A Minibinder Against a SnoaL-like Protein

The target was a SnoaL-like domain-containing protein from Burkholderiaceae, possibly one domain of a longer chain.

Target sequence: MPRKLRAPKSMFGSANELETSFYAALSAGDIDAMMKLWSEDEEIICILPNLPYAQGHIAVREMWETLFNLGQFNAHILATHTFDNLLTAVHTLLIHVQLTLPNRETQAFNLHTTQVYLKSEQSWRMSVYHATIAQDNNKLIDVLPSLLH

Starting design: DDEDIEKAIRLLLILLMLLWDILQNNPKKLISYLRSFMKENGIKSVDELQEKFEKIAAKRGSPEAAEFVKKFFKFIESQ

The starting design, a helical minibinder of 79 residues, sat with its first helix across a largely hydrophobic surface. Binder Leu11 and Ile14 met a target helix carrying Thr66, Asn69 and Leu70. Binder Met17 and Leu18 lay against the target loop from Pro49 to Leu51, and binder Leu19 and Ile22 reached the target's strands. Binder Leu23 and the second helix touched the target's C-terminal stretch, while the fourth helix met target Pro52.

All structures, and all effects on binding, were computed rather than measured. Each trial changed the baseline, the best binder design up to that point.

Trial 1. Leucine 23, which rested against target Leu144 from the first helix, was changed to arginine. This was predicted to be severely damaging, and the baseline stood. The variant could not be placed reliably on the target. A charged group probably suited this hydrophobic spot poorly, whether at the interface or within the binder's own fold.

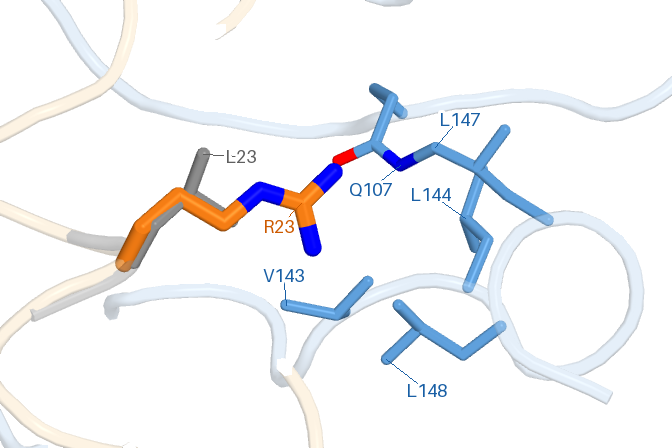
Leucine 23 to arginine near target Leu144, Leu147 and Leu148, with the old side chain in gray, the new one in orange and target residues in blue. Throughout, dashed lines are the polar contacts of just the one model drawn; the text follows the consensus of the predictions, so the two can differ.

Trial 2. The changes were leucine 15 to serine, leucine 19 to lysine and lysine 29 to leucine. Leu15 had grazed target Leu70 and Leu99, Leu19 had lain against target Phe109, and Lys29 against target Leu148. The set was predicted to weaken binding greatly and was dropped. No dependable complex emerged. Making two leucines polar plausibly eroded the first helix's hydrophobic face, though no change was tested alone.

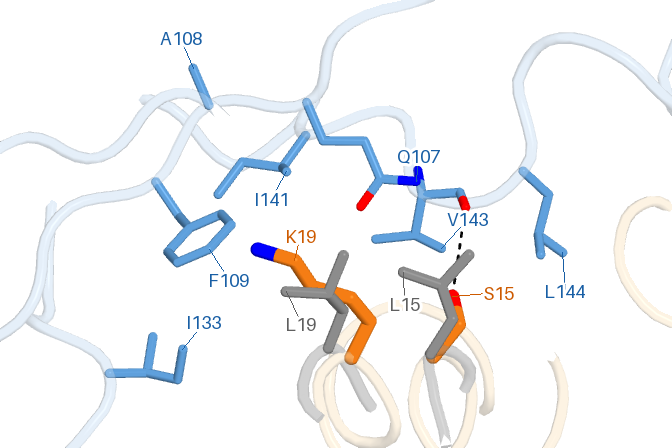
Leucine 19 to lysine and leucine 15 to serine, with target Gln107, Phe109 and Ile133.

Trial 3. This trial changed leucine 18 to tyrosine, isoleucine 22 to phenylalanine and asparagine 25 to histidine. Leu18 had met target Pro49 and Leu51, Ile22 had met target Phe109, Ile133 and Leu140, and Asn25 had no regular partner. Predicted to impair binding severely, the variant was discarded. Its position on the target was uncertain. The aromatic rings may have been too bulky for sites that had held aliphatic side chains.

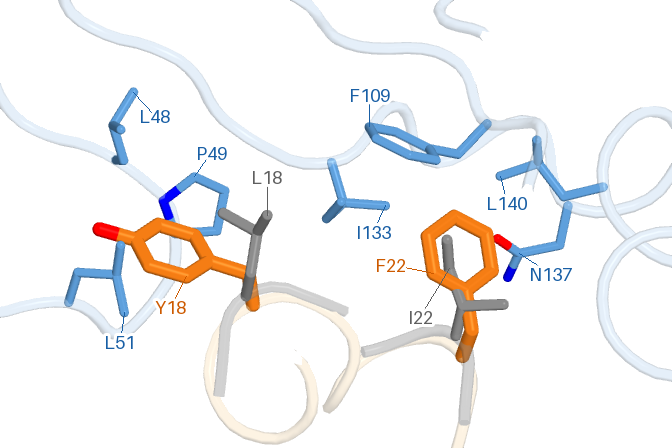
Leucine 18 to tyrosine and isoleucine 22 to phenylalanine, overlaid on the baseline pose beside target Pro49, Leu51, Phe109 and Ile133.

Trial 4. Isoleucine 14 was changed to valine, leucine 23 to glutamate and tyrosine 33 to proline. The old residues had touched, respectively, target Leu51 and Thr66, Leu144, and Leu148. The combination was predicted to be highly deleterious and went no further. No convincing binding arrangement was found. Another charge at position 23 was one suspect. Proline, which lacks the backbone NH needed for helical hydrogen bonding, may also have disrupted the second helix.

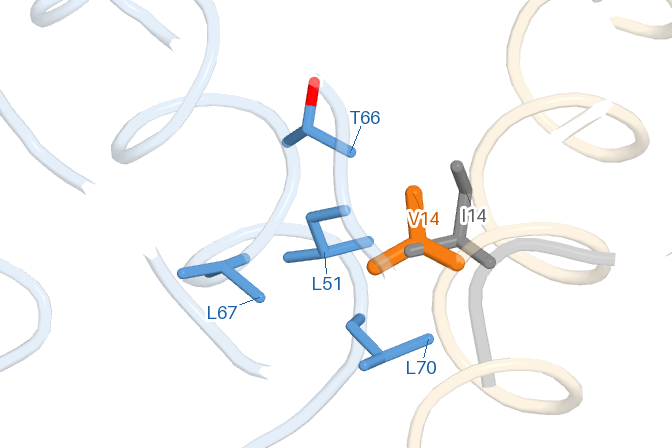
Isoleucine 14 to valine, with target Leu51, Thr66, Leu67 and Leu70.

Trial 5. Three peripheral changes came together: aspartate 21 to tyrosine, asparagine 25 to alanine and serine 32 to histidine. Asp21 had brushed target Asn50 and Ile133, Ser32 had brushed target Leu148, and Asn25 had no lasting contact. The trio was predicted to weaken binding and was not kept. The variant lacked a trustworthy placement, and the faint original contacts did little to explain the loss.

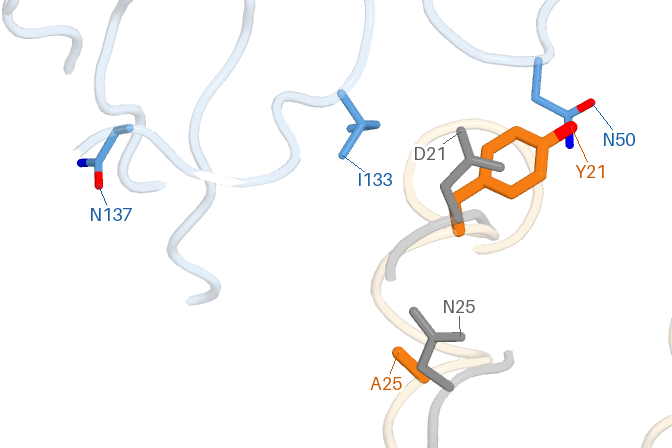
Aspartate 21 to tyrosine and asparagine 25 to alanine, with target Asn50, Ile133 and Asn137.

Trial 6. Leucine 18 was changed to tyrosine, aspartate 21 to tryptophan and asparagine 25 to leucine. Leu18 had sat against target Pro49 and Leu51, Asp21 had skimmed target Asn50 and Ile133, and Asn25 had no steady partner. This was predicted to be strongly damaging, leaving the baseline in place. How the variant would dock was unresolved. Large rings one helical turn apart might have crowded the target loop.

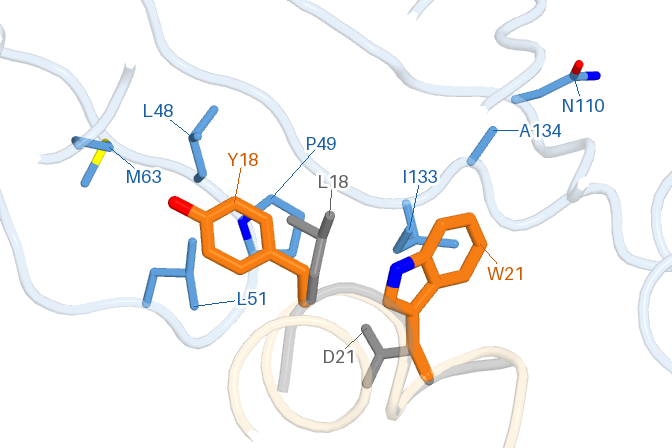
Leucine 18 to tyrosine and aspartate 21 to tryptophan, overlaid on the baseline pose beside target Leu48, Pro49, Leu51 and Ile133.

Trial 7. Along the first helix, leucine 11 was changed to tyrosine, isoleucine 14 to leucine and isoleucine 22 to phenylalanine. Leu11 had touched target Asn69 and Leu70, Ile14 target Leu51 and Thr66, and Ile22 target Phe109, Ile133 and Leu140. Together they were predicted to impair binding markedly and were set aside. No reliable complex was obtained. Hydrophobic character was largely preserved, so size and shape were the likelier problem.

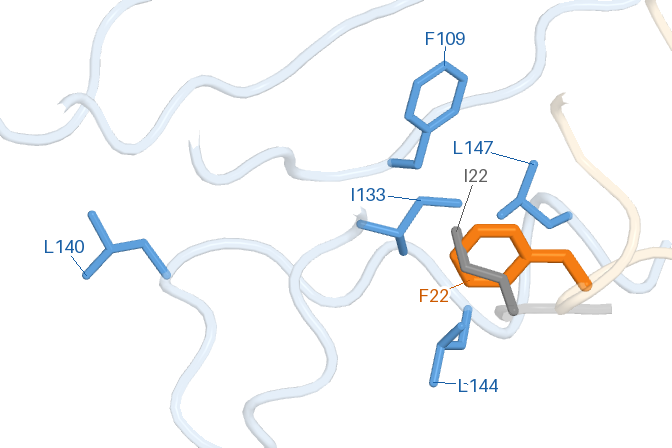
Isoleucine 22 to phenylalanine, with target Phe109, Ile133 and Leu140.

Trial 8. Methionine 17 was changed to threonine. The methionine had lain along target Asn50 and Leu51, with a backbone hydrogen bond to Asn50. This single change was predicted to be highly deleterious and was rejected. The binder no longer had a well-defined position. Short, branched threonine probably could not cover the loop as methionine had, and it is also less favorable in a helix.

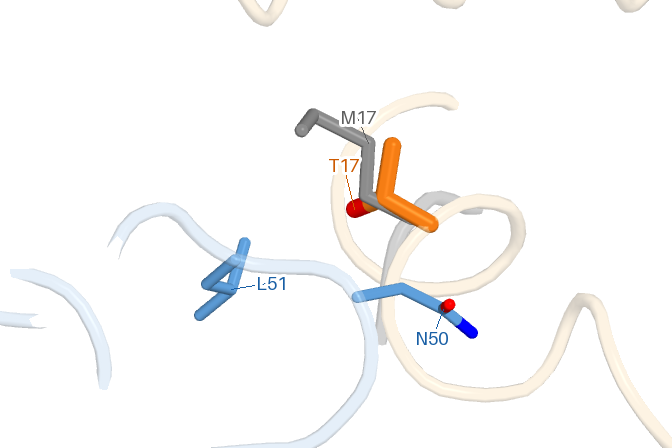
Methionine 17 to threonine, with target Asn50 and Leu51.

Trial 9. The changes were arginine 10 to tyrosine, leucine 11 to methionine and aspartate 21 to isoleucine. Arg10 had grazed target Thr66, Leu11 had met target Asn69 and Leu70, and Asp21 had grazed target Asn50 and Ile133. The set was predicted to be neutral, so the baseline remained. Tyr10 still only skimmed Thr66, Met11 kept the leucine's partners, and Ile21 settled against Ile133. Binder Glu64 lost its packing with target Pro52, so gains and losses may have cancelled.

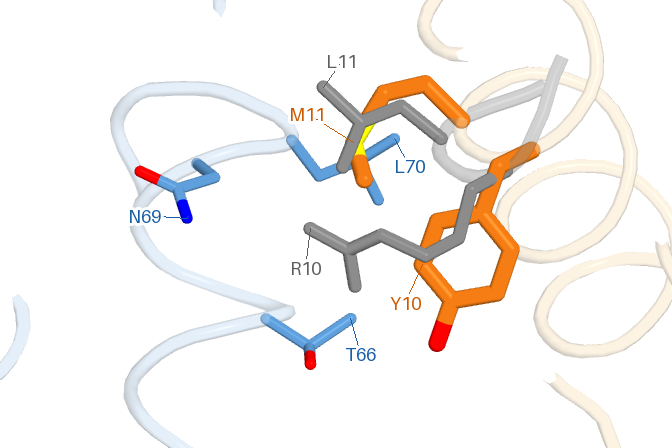
Leucine 11 to methionine and arginine 10 to tyrosine, with target Thr66, Asn69 and Leu70.

Trial 10. Leucine 30, in the second helix and in light contact with target Leu148, was changed to histidine. The change was predicted to impair binding and was not retained. The resulting complex was uncertain. So marginal a contact hardly accounted for this, and the leucine may instead have supported the binder's own helix packing.

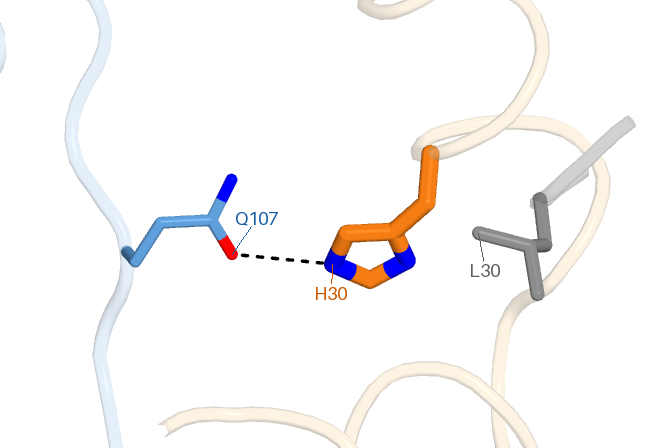
Leucine 30 to histidine, with target Gln107.

Trial 11. Isoleucine 14 was changed to alanine, leucine 19 to isoleucine and isoleucine 22 to valine. Ile14 had contacted target Leu51 and Thr66, Leu19 target Phe109, and Ile22 target Phe109, Ile133 and Leu140. This combination was predicted to weaken binding, and the baseline held. No firm placement resulted. Alanine may have left too little side chain at position 14, or the branching of Ile19 may have fitted poorly.

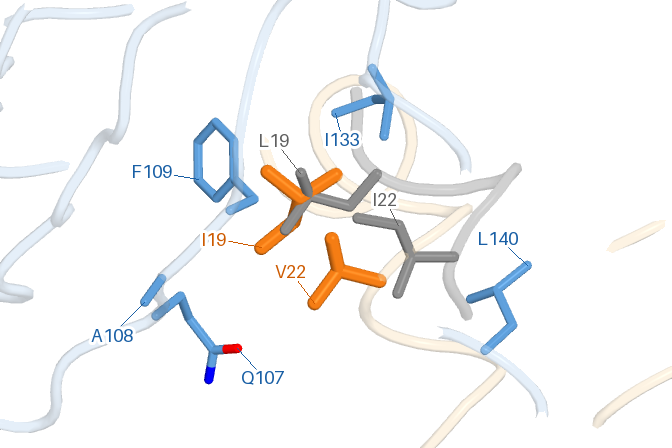
Isoleucine 22 to valine and leucine 19 to isoleucine, with target Phe109, Ile133 and Leu140.

Trial 12. Arginine 10, which had only brushed target Thr66, was changed to phenylalanine. This was predicted to improve binding, and the variant became the baseline. Phe10 made full contact with Thr66, probably extending the nonpolar face over the threonine's methyl group. Tyrosine had not made this contact in trial 9, perhaps because of its hydroxyl or the accompanying changes.

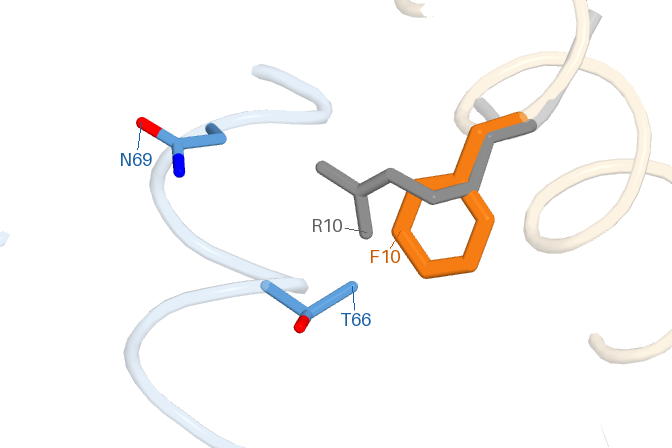
Arginine 10 to phenylalanine, with target Thr66 and Asn69.

Trial 13. This trial changed methionine 17 to alanine, leucine 19 to isoleucine and glutamate 64 to proline. Met17 had held target Asn50 and Leu51, Leu19 now lay against target Gln107 and Phe109, and Glu64 skimmed target Pro52. Predicted to be severely damaging, the changes were abandoned. The variant had no credible docking position. Shortening residue 17 again was a likely cause, although Ile19 or a proline in the fourth helix could have contributed.

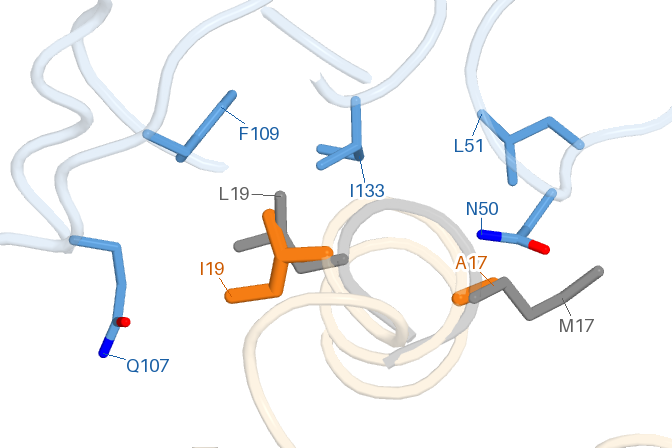
Methionine 17 to alanine and leucine 19 to isoleucine, with target Asn50, Leu51, Gln107 and Phe109.

Trial 14. Isoleucine 14 was changed to serine, asparagine 26 to lysine and tyrosine 33 to phenylalanine. Ile14 had rested on target Leu51 and Thr66, Asn26 sat in a loop without a steady partner, and Tyr33 now grazed target Glu105. The set was predicted to be deleterious and was dropped. Ser14 touched target Leu51, Thr66 and Leu70 only lightly. Lys26 brushed target Gln107, and Phe33 target Leu101, Asn103 and Glu105. Although binder Leu18 gained target Leu67, small, polar serine probably left a hydrophobic site underfilled.

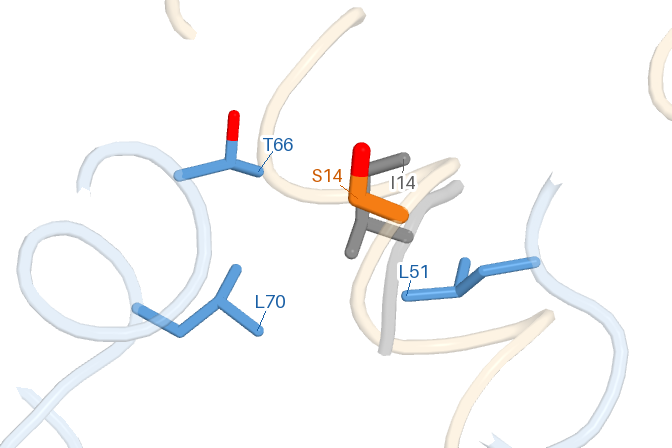
Isoleucine 14 to serine, with target Leu51, Thr66 and Leu70.

Trial 15. The changes were isoleucine 14 to valine, lysine 29 to arginine and glutamate 64 to arginine. Ile14 had met target Leu51 and Thr66, Lys29 now skimmed target Asp142 and Leu144, and Glu64 skimmed target Pro52. The trio was predicted to strengthen binding and was carried forward. Val14 kept both partners and added target Leu70. Arg29 formed a salt bridge with target Glu105 and a hydrogen bond to the backbone of target Thr106, while Arg64 bonded to the backbone of target Leu51. Arginine's reach and hydrogen-bond donors plausibly suited these edges, though no change was isolated. Valine's presence here suggested that the loss in trial 4 came from the other changes.

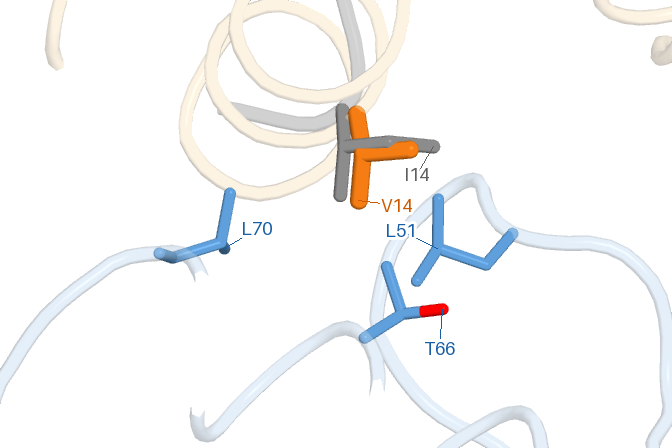
Isoleucine 14 to valine, with target Leu51, Thr66 and Leu70.

Trial 16. Aspartate 21 was changed to glutamate, arginine 29 to phenylalanine and tyrosine 33 to lysine. Asp21 now lay against target Ile133, Arg29 bonded to target Glu105 and Thr106, and Tyr33 brushed target Leu101, Asn103 and Glu105. These changes were predicted to be tolerated without a gain, and the baseline stayed. Glu21 retained Ile133, Phe29 merely grazed target Gln107, and binder Leu15 gained target Leu70. Lys33 took over the salt bridge to Glu105, which probably offset the loss of the arginine.

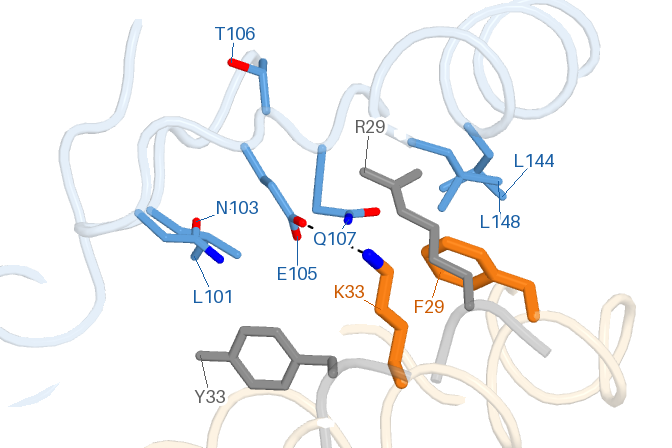
Arginine 29 to phenylalanine and tyrosine 33 to lysine, with target Leu101, Glu105, Thr106 and Gln107.

Trial 17. Aspartate 21 was changed to glutamate, isoleucine 22 to valine and glutamate 40 to aspartate. Asp21 had touched target Ile133, Ile22 had touched target Phe109 and Ile133, and Glu40 had no regular partner. The combination was predicted to be advantageous and became the baseline. Glu21 and Val22 both met Ile133, Val22 gave up Phe109, and Asp40 remained without a partner. Binder Leu15 gained target Leu70, so the helix may have seated better, but the credit could not be divided. Valine 22 thus seemed an unlikely sole cause of the loss in trial 11.

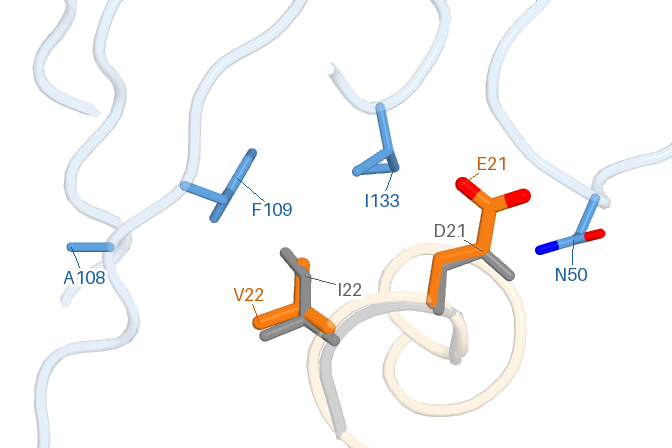
Isoleucine 22 to valine and aspartate 21 to glutamate, with target Asn50, Phe109 and Ile133.

Trial 18. Asparagine 26, in the loop after the first helix and without a steady target contact, was changed to aspartate. This was predicted to be beneficial and was kept. Asp26 also had no lasting partner, so the contacts did not explain the gain. Aspartate may have stabilized the turn into the second helix.

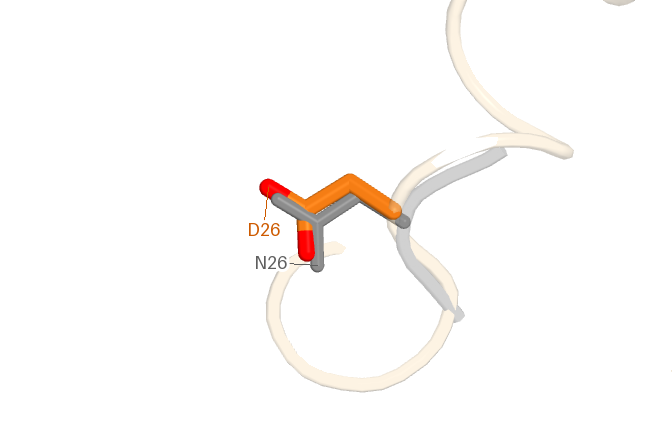
Asparagine 26 to aspartate, with no target residue close enough to be drawn.

The best design overall came from trial 18. It differed from the start by Phe10, Val14, Glu21, Val22, Asp26, Arg29, Asp40 and Arg64. It was predicted to bind far better, with a confidently modelled interface.

Final design: DDEDIEKAIFLLLVLLMLLWEVLQNDPKRLISYLRSFMKDNGIKSVDELQEKFEKIAAKRGSPRAAEFVKKFFKFIESQ

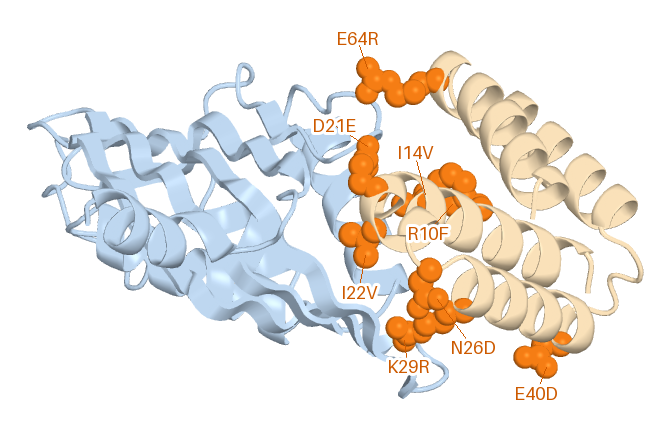
The whole final complex, with the target in pale blue, the binder in pale orange and the side chains that differ from the start as orange spheres.

For this target, the predictions favored a first helix with a closely fitted hydrophobic face. Binder Phe10, Leu11, Val14 and Leu15 covered the target helix at Thr66, Asn69 and Leu70. Binder Met17 and Leu18 held the target loop at Asn50 and Pro49, while binder Leu19 met target Gln107 and Phe109, and binder Val22 met target Ile133. The preferred residues were phenylalanine at 10, a long, flexible side chain at 17, compact branched ones at 14 and 22, and leucine or a similar aliphatic residue at the others.

Around that face, the predictions favored long polar side chains. Binder Glu21 hydrogen-bonded to target Asn50, and binder Arg64 reached the backbone of target Leu51. A positive charge from binder position 29, or alternatively 33, paired with target Glu105. Aspartate was favored at 26, though it had no steady contact with the target.

The clearest things to avoid, each predicted from a single change, were threonine at 17, arginine at 23 and histidine at 30. Combined changes also argued, less firmly, against aromatic rings at 11, 18, 21 and 22, very small residues at 14 and 17, polar residues at 15 and 19, isoleucine at 19, glutamate at 23, and proline within the helices.